The target was a DUF5640 domain-containing protein.

Target sequence: MTKTKTFLLSLVMAFLAVGLSSCDDVEYDPADAPFLGSWIQDSGATGFTFFSNGSGYYTNYYDGDVVEFTWDYDDWYLNIYFIEDEWNYQWDFTPDMELELYDTFTSQTIYFYPI

Starting minibinder sequence: SPTPEQVALLKESKRKLRKARRAQIAISMFKMGIRIAEYLLGQGPDEEVERILRYAQRLLKEAEEQFEKDDAEWLKAFAAKEAAQ

Structure prediction before any mutation:
């Protein structure tokens, strides 16, 4: 088997592996989330707190409103469930360890610092 | 202001849409693998590549069937949400 053929077969297997893991609907244990704890938006306008039991709260510092939620996540997505709404983000960390939340509906990115 | 029932129906509709979207991603990945395997078979017959191609085609068929199921379930959940509003 030539080096080119071996490489291309590896690539086939990589695509199949990614496709298989995209079919998985496995939710991770909230206690293992790397973004547990409290976070404040870089503007200071809002904050999130994520508890290890899959609950949390959202604070709007402009009006003092505090809204409880539940959440789940995987390697790519963070889903936040309010009684009357649902917010969906792609989550990541910046090199400076800010929590980066990309809103998949609005295409807006929001940054949070740990508190 | 939506009721707790309306919120629950919205949550279920959005969850089913995400499931269908994940199935669509899987379909795209399997199609890419199939294209490369087909290219390799165009270079000459190879029983190992043929086995991998058949496996990938089975994965694609299963993913397409799952997508159709998930899309139908999303449409039901979406319709239930709309009827409650």
């Amino acid at each position: 088997m030539t080096k080119t053929k071996t490489f291309l077969l590896s690539l086939v297997m990589a695509f199949l592996a990614v496709g298989l893991s995209s079919c998985d609907d496995v939710e991770y244990d909230p206690a293992d989330a790397p973004f547990l704890g409290s976070w404040i938006q870089d503007s200071g306008a809002t904050g999130f707190t994520f508890f290890s039991n899959g609950s949390g709260y959202y604070t709007n510092y402009y009006d003092g409103d505090v809204v409880e939620f539940t959440w789940d996540y995987d390697d790519w997505y963070l889903n936040i469930y309010f009684i009357e709404d649902e917010w969906n983000y792609q989550w990541d960390f910046t090199p400076d360890m800010e929590l980066e939340l990309y809103d998949t509906f609005t295409s807006q990115t929001i940054y949070f610092y740990p508190i | 202001s939506p009721t707790p029932e309306q919120v629950a129906l919205l949550k279920e509709s959005k969850r089913k849409l995400r499931k269908a979207r994940r199935a669509q991603i899987a379909i795209s990945m399997f199609k890419m693998g199939i294209r490369i395997a087909e290219y390799l078979l165009g270079q000459g017959p190879d029983e190992e590549v043929e086995r991998i191609l058949r496996y990938a085609q089975r994965l694609l068929k299963e993913a397409e069937e799952q997508f159709e199921k998930d899309d139908a379930e999303w449409l039901k959940a979406f319709a239930a949400k709309e009827a409650a509003q």

Nothing was measured at the bench: all structures and effects on binding were predicted by a model.

## Mutant 1: S1H

The binder's S1H variant was assessed first, and its predicted binding was on par with that of the starting design. Neither serine nor histidine at this N-terminal loop position kept a contact with the target. Elsewhere, binder W74 gained packing against target T94, to no evident benefit. The replacement was not kept.

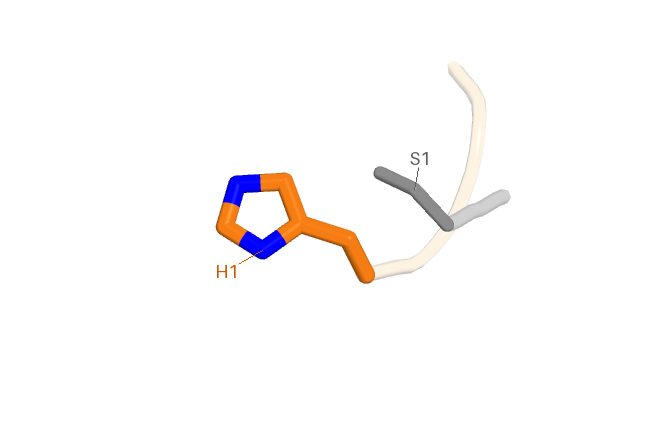
S1H, with the old binder overlaid on the new pose, the old side chain gray and the new one orange; target residues, blue in close-ups, are too distant to appear. In every panel, a dashed line is a polar contact in that particular model; the text follows the consensus of the predictions, so the two can differ.

## Mutant 2: R18E

When R18E was introduced into the starting design, predicted binding held steady. The replacement reversed a charge on helix 1 and the pose shifted, but neither side chain engaged the target consistently, which probably explained the tolerance. R18 stayed.

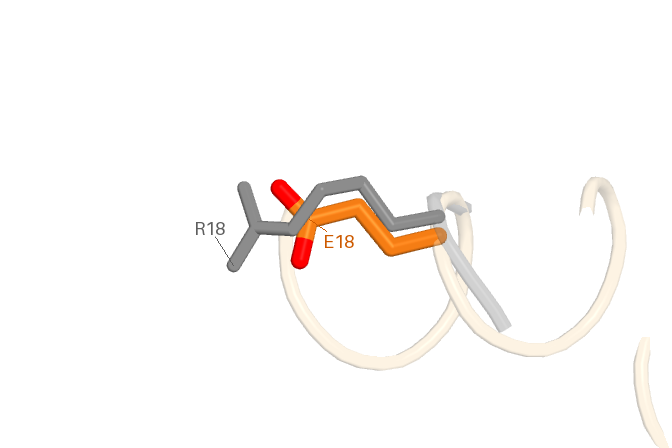
R18E, with the old binder overlaid on the new pose and no target residue near enough to draw.

## Mutant 3: L10F and A56S

With L10F and A56S together, modelled binding was essentially unaffected. On helix 1, phenylalanine reached target W76, whereas leucine had made no lasting contact. On helix 2, alanine had rested against target L16, which the more polar serine only grazed. An aromatic gain may have offset a nonpolar loss, or neither may have mattered. Both were dropped.

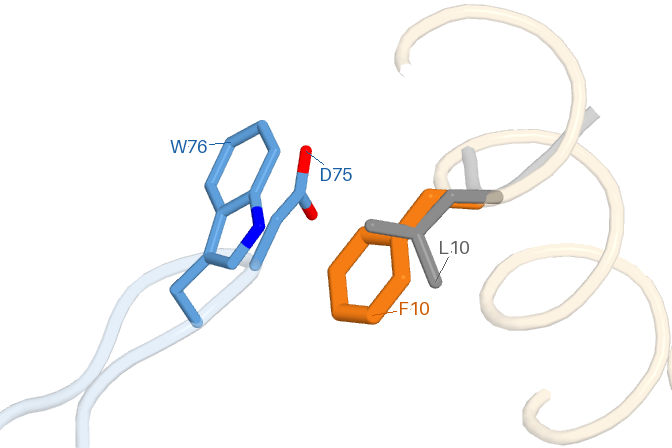
L10F beside target D75 and W76, with the old binder overlaid on the new pose.

## Mutant 4: M29A and F30Y

In this model, M29A and F30Y appeared to leave the binder far better at binding the target. Both lay on helix 1. The smaller A29 kept methionine's contacts with target F15 and V18 but not G19. Y30, like phenylalanine, lay against target L16 and G19; it gave up packing with L20 and formed hydrogen bonds to the target backbone at G19 and L20.

Less bulk at position 29, the added hydroxyl at position 30, or both could have helped, since neither replacement was tried alone. This mutant became the best design so far.

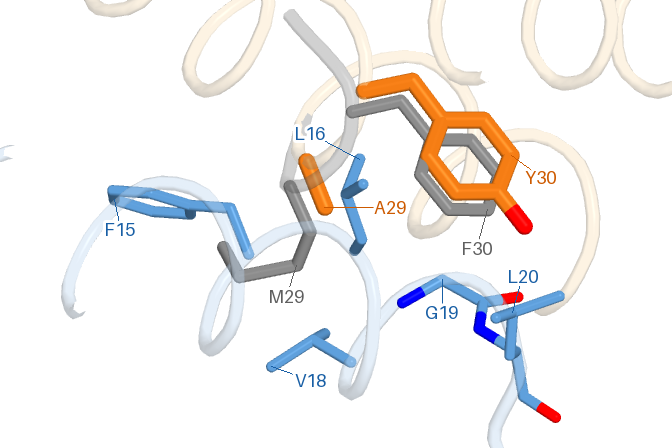
M29A and F30Y near target F15, L16, V18, G19 and L20, with the old binder overlaid on the new pose.

## Mutant 5: A29N

By the model's reckoning, the A29N variant was as good a binder as the best design so far. Asparagine retained alanine's contacts with target F15 and V18. Binder L59 gained contact with target L16, while binder A26 lost target G19 and binder Y30 lost its hydrogen bonds to the target backbone. Those bonds were apparently either dispensable or compensated for. The design went forward with A29.

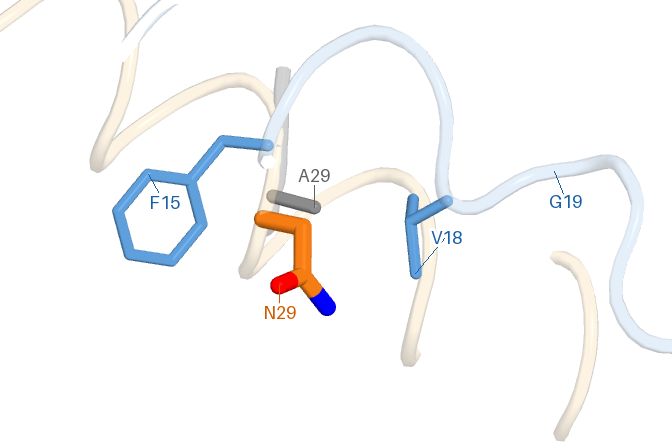
A29N beside target F15, V18 and G19.

## Mutant 6: L59W

The L59W variant came next, and its predicted binding was weaker than that of the best design so far. The helix 2 leucine had touched target L20; tryptophan touched both L16 and L20, and binder Y30 also gained packing with target L20. These added contacts did not explain the decline, although the large ring may have been awkward to accommodate. L59 was retained.

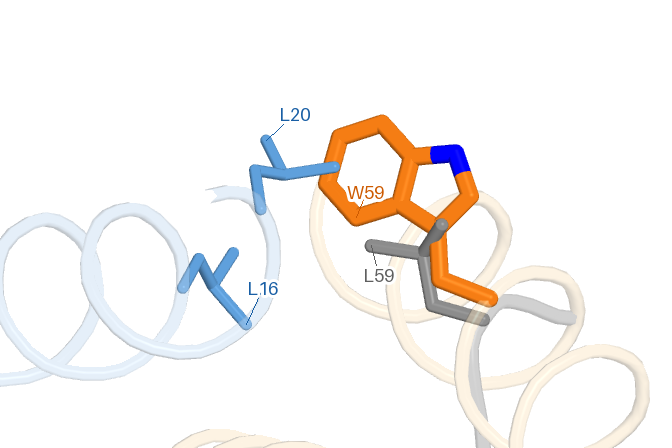
L59W next to target L16 and L20.

## Mutant 7: D71Y

When D71Y was introduced into the best design so far, computed binding improved. The aspartate on helix 2 had only brushed target M97. Tyrosine settled against it and hydrogen-bonded to the backbone of target P95. A ring tipped with a hydroxyl plausibly suited this mix of nonpolar side chain and accessible backbone better than a short, charged group did.

Elsewhere, binder K11 gained a salt bridge to target D75 and binder D46 gained packing with target K5, while binder F67 lost target M97. D71Y was carried forward with M29A and F30Y.

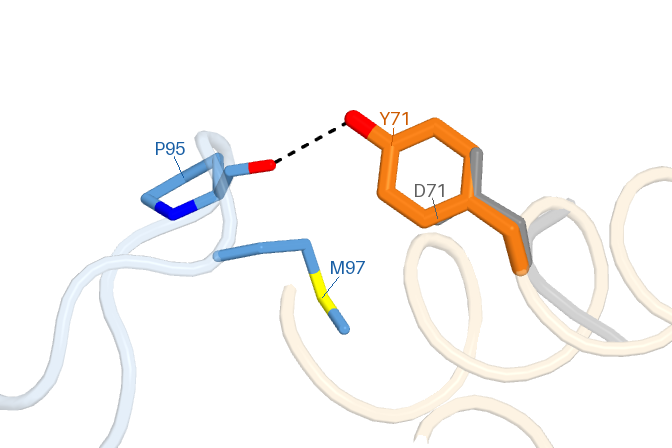
D71Y alongside target P95 and M97.

## Mutant 8: L17M

In the case of L17M, predicted binding suffered badly. Leucine on helix 1 had nestled among target P34, F93 and M97. Methionine kept P34 and F93 but exchanged M97 for W91, and binder W74 picked up target T94. The large penalty suggested that this hydrophobic patch was sensitive to shape, with branched leucine fitting better than a flexible, unbranched chain. L17 stayed.

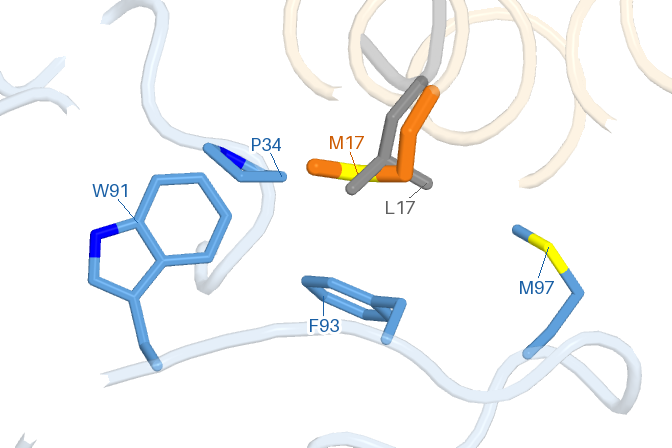
L17M among target P34, W91, F93 and M97.

## Mutant 9: L40I

In this model, L40I appeared to leave the binder no better or worse at binding the target. Both isomers contacted target K5, L8 and L9 from helix 1, so this site seemed indifferent to where the side chain branched. The salt bridge from binder K11 to target D75 disappeared without apparent cost. The replacement was not adopted.

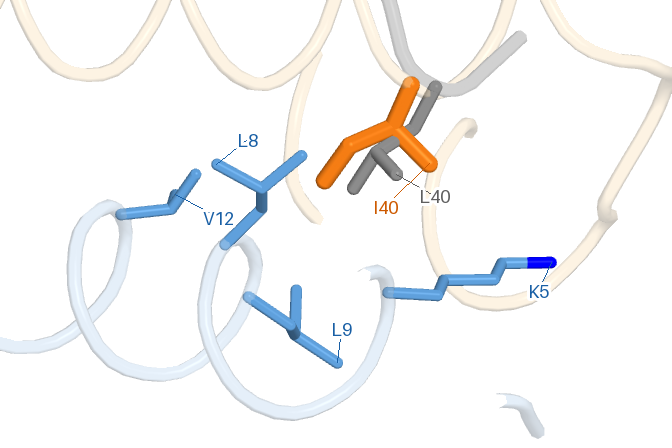
L40I near target K5, L8, L9 and V12.

## Mutant 10: I25M

By the model's reckoning, the I25M variant bound about as well as the best design so far. Isoleucine on helix 1 had skimmed target V18 and L36. Methionine made fuller contact with L36, but binder K14 lost its packing against target D75, and the changes may have cancelled out. I25 was kept.

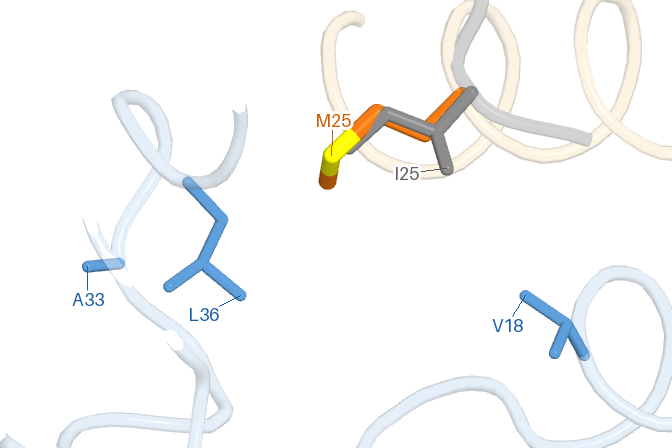
I25M with target V18, A33 and L36.

## Mutant 11: A29N

A29N was assessed again, now in the design carrying Y71, and predicted binding was stronger than that of the best design so far. Asparagine again preserved the contacts with target F15 and V18, and binder L59 again gained target L16. Binder A26 lost its packing and binder Y30 its backbone hydrogen bond with target G19, and binder K11 lost its salt bridge to target D75.

The contacts did not explain why a previously neutral replacement now helped, but the result suggested that its value depended on the rest of the binder. N29, Y30 and Y71 were carried forward.

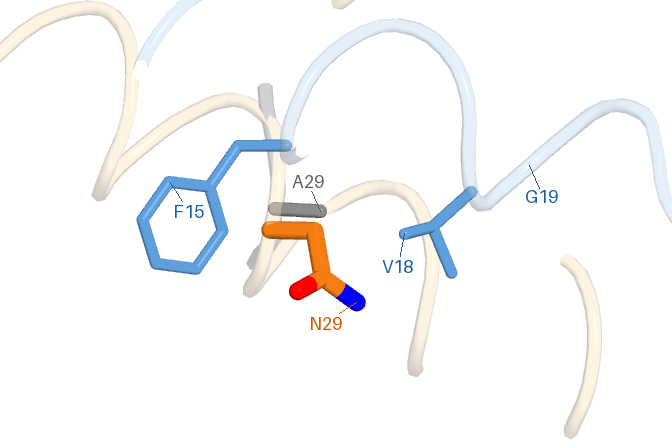
A29N shown with target F15, V18 and G19.

## Mutant 12: K14E

When K14E was introduced, modelled binding declined. The helix 1 lysine had hydrogen-bonded to the backbone of target D75 and W91 while lying against both and against D92. Glutamate still touched D75 and W91, but lost the hydrogen bonds and the D92 contact and brought a negative charge close to D75, a likely source of repulsion.

Binder L17 also lost target M97. Binder K11 formed salt bridges to target E27 and D75 and a hydrogen bond to target Y28, evidently not enough to compensate. K14 was retained.

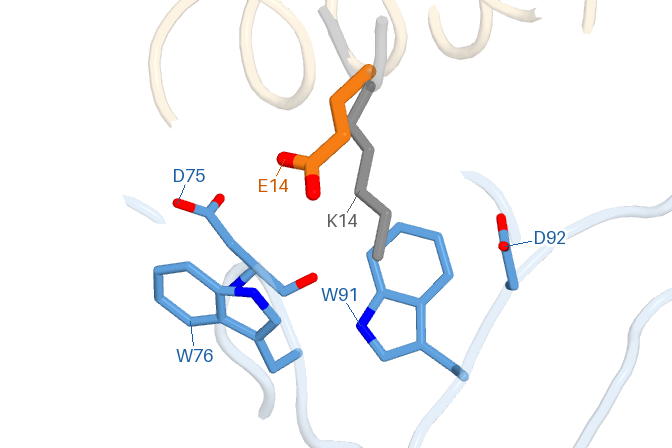
K14E among target D75, W76, W91 and D92.

## Mutant 13: E48A

As for E48A, predicted binding was essentially unaffected. The helix 2 glutamate had made only glancing contact with target M1, and alanine made none that persisted, so there was probably little to lose. The replacement was set aside.

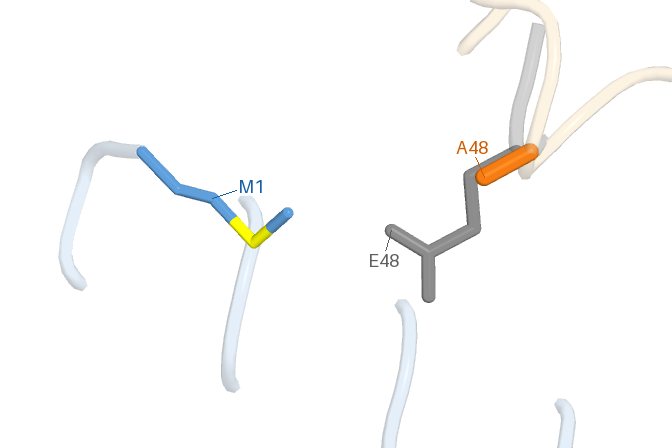
E48A near target M1.

## Mutant 14: L17F

In this model, L17F appeared to leave the binder far worse at binding the target. Phenylalanine met the same target residues as leucine: P34, F93 and M97. However, binder R21 lost its packing and backbone hydrogen bond with target P34, and binder K14 lost its packing with target D75.

New contacts from binder K11, R18 and Q24 to target D75, P34 and M97, respectively, did not make up the difference. The larger ring may have displaced its neighbours, which, like L17M, pointed to a site suited to leucine's shape. L17 stayed.

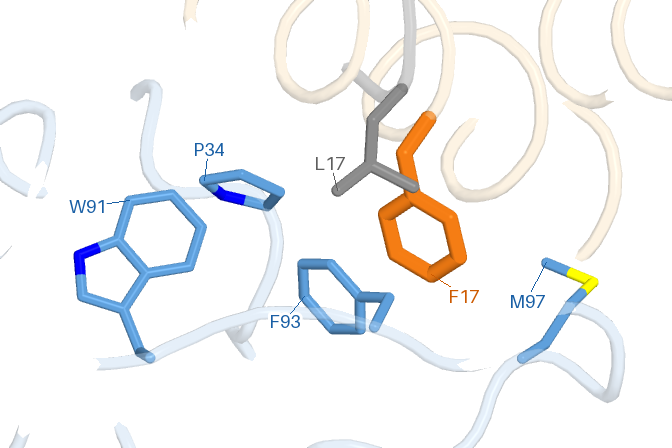
L17F among target P34, W91, F93 and M97.

## Mutant 15: K19V

By the model's reckoning, the K19V variant matched the best design so far as a binder. Neither lysine nor valine at this helix 1 position held a contact with the target, consistent with a site outside the interface. It was not taken forward.

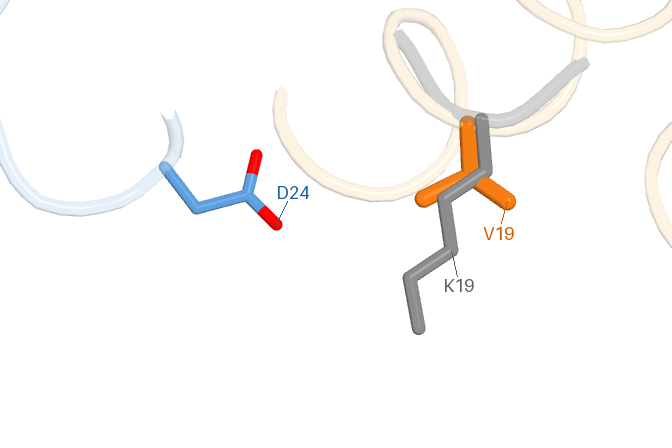
K19V with target D24.

## Mutant 16: R22L

For the R22L variant, computed binding was weaker than that of the best design so far. Arginine on helix 1 had formed a salt bridge with target D32. The shorter, uncharged leucine could not, and merely grazed target S22. Losing the charge pair was the likely cost, and R22 was kept.

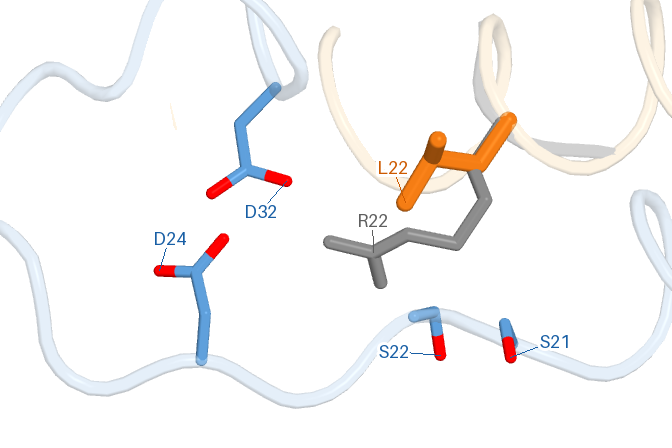
R22L near target S21, S22, D24 and D32.

## Mutant 17: R22N and E48Q

When R22N and E48Q were introduced together, predicted binding declined. Asparagine lost the salt bridge to target D32 and found no stable partner, while glutamine traded a faint contact with target M1 for one with target L9. Neither replacement was isolated, though the results for R22L and E48A made position 22 the likelier cause. Both were dropped.

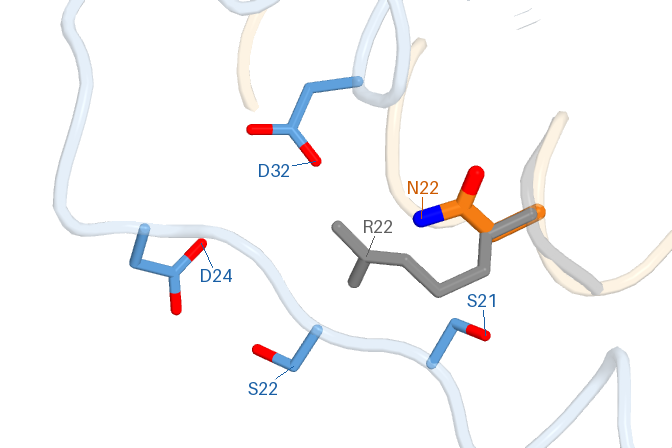
R22N near target S21, S22, D24 and D32.

## Mutant 18: Q57K

With Q57K, modelled binding was essentially unaffected. Neither glutamine nor lysine at this helix 2 position engaged the target consistently, so the added charge presumably had little to act on. Q57 stayed.

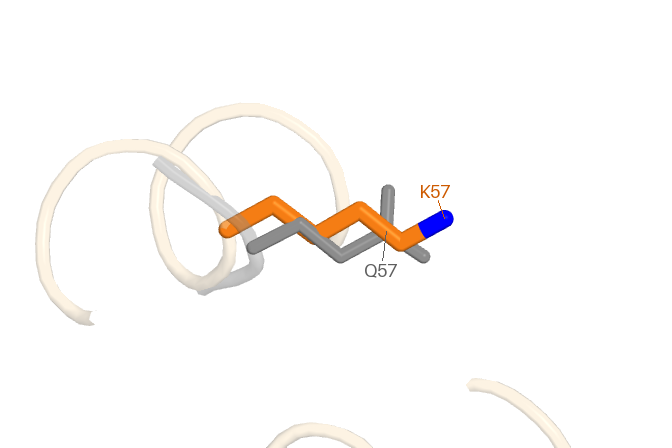
Q57K, with no target residue near enough to draw.

## The best design and what the predictions favored

The best design overall was mutant 11, which differed from the start by M29N, F30Y and D71Y and was predicted to bind far better.

Final sequence: SPTPEQVALLKESKRKLRKARRAQIAISNYKMGIRIAEYLLGQGPDEEVERILRYAQRLLKEAEEQFEKDYAEWLKAFAAKEAAQ

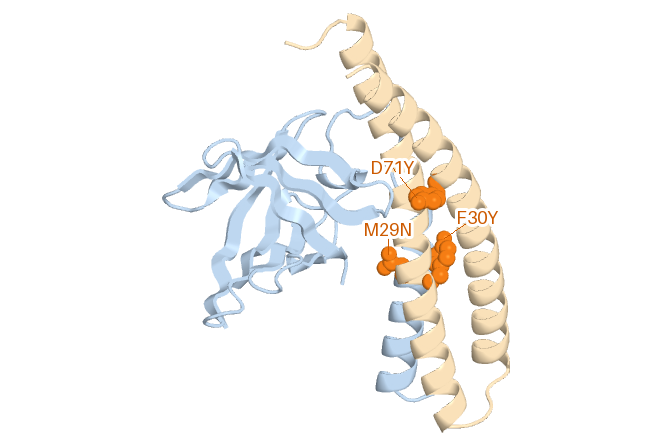
The whole final complex, with the target pale blue, the binder pale orange and the side chains that differ from the start as orange spheres.

The confidently predicted interface covered two main regions. Along the target's helix from K5 to V18, binder M32, I36, Y39, L40, I52, Y55, A56 and L59 supplied a largely hydrophobic face, and binder D46 paired with target K5. Here the predictions favored asparagine at binder position 29, against target F15 and V18, together with tyrosine at 30, against target L16. Asparagine outperformed alanine only once binder Y71 was present. Binder position 40 accepted leucine or isoleucine, while 59 did better with leucine than tryptophan.

In the other region, the predictions favored leucine at binder position 17 for target P34, F93 and M97, and tyrosine at 71 for target M97 and the P95 backbone. They also favored long, positive side chains near the target's aspartates: binder K14 by target D75 and D92, and binder R22 by target D32. Further contacts, not tested by replacement, joined binder R21 to the backbone of target P34 and L36, binder W74, L75 and F78 to target P95, and binder K81 to target D92.

Above all, the predictions argued against methionine or phenylalanine at binder position 17. They also disfavored a negative charge at 14, loss of the positive charge at 22 and tryptophan's bulk at 59, while the replacements tried at the peripheral positions 1, 19, 48 and 57 offered no predicted gain.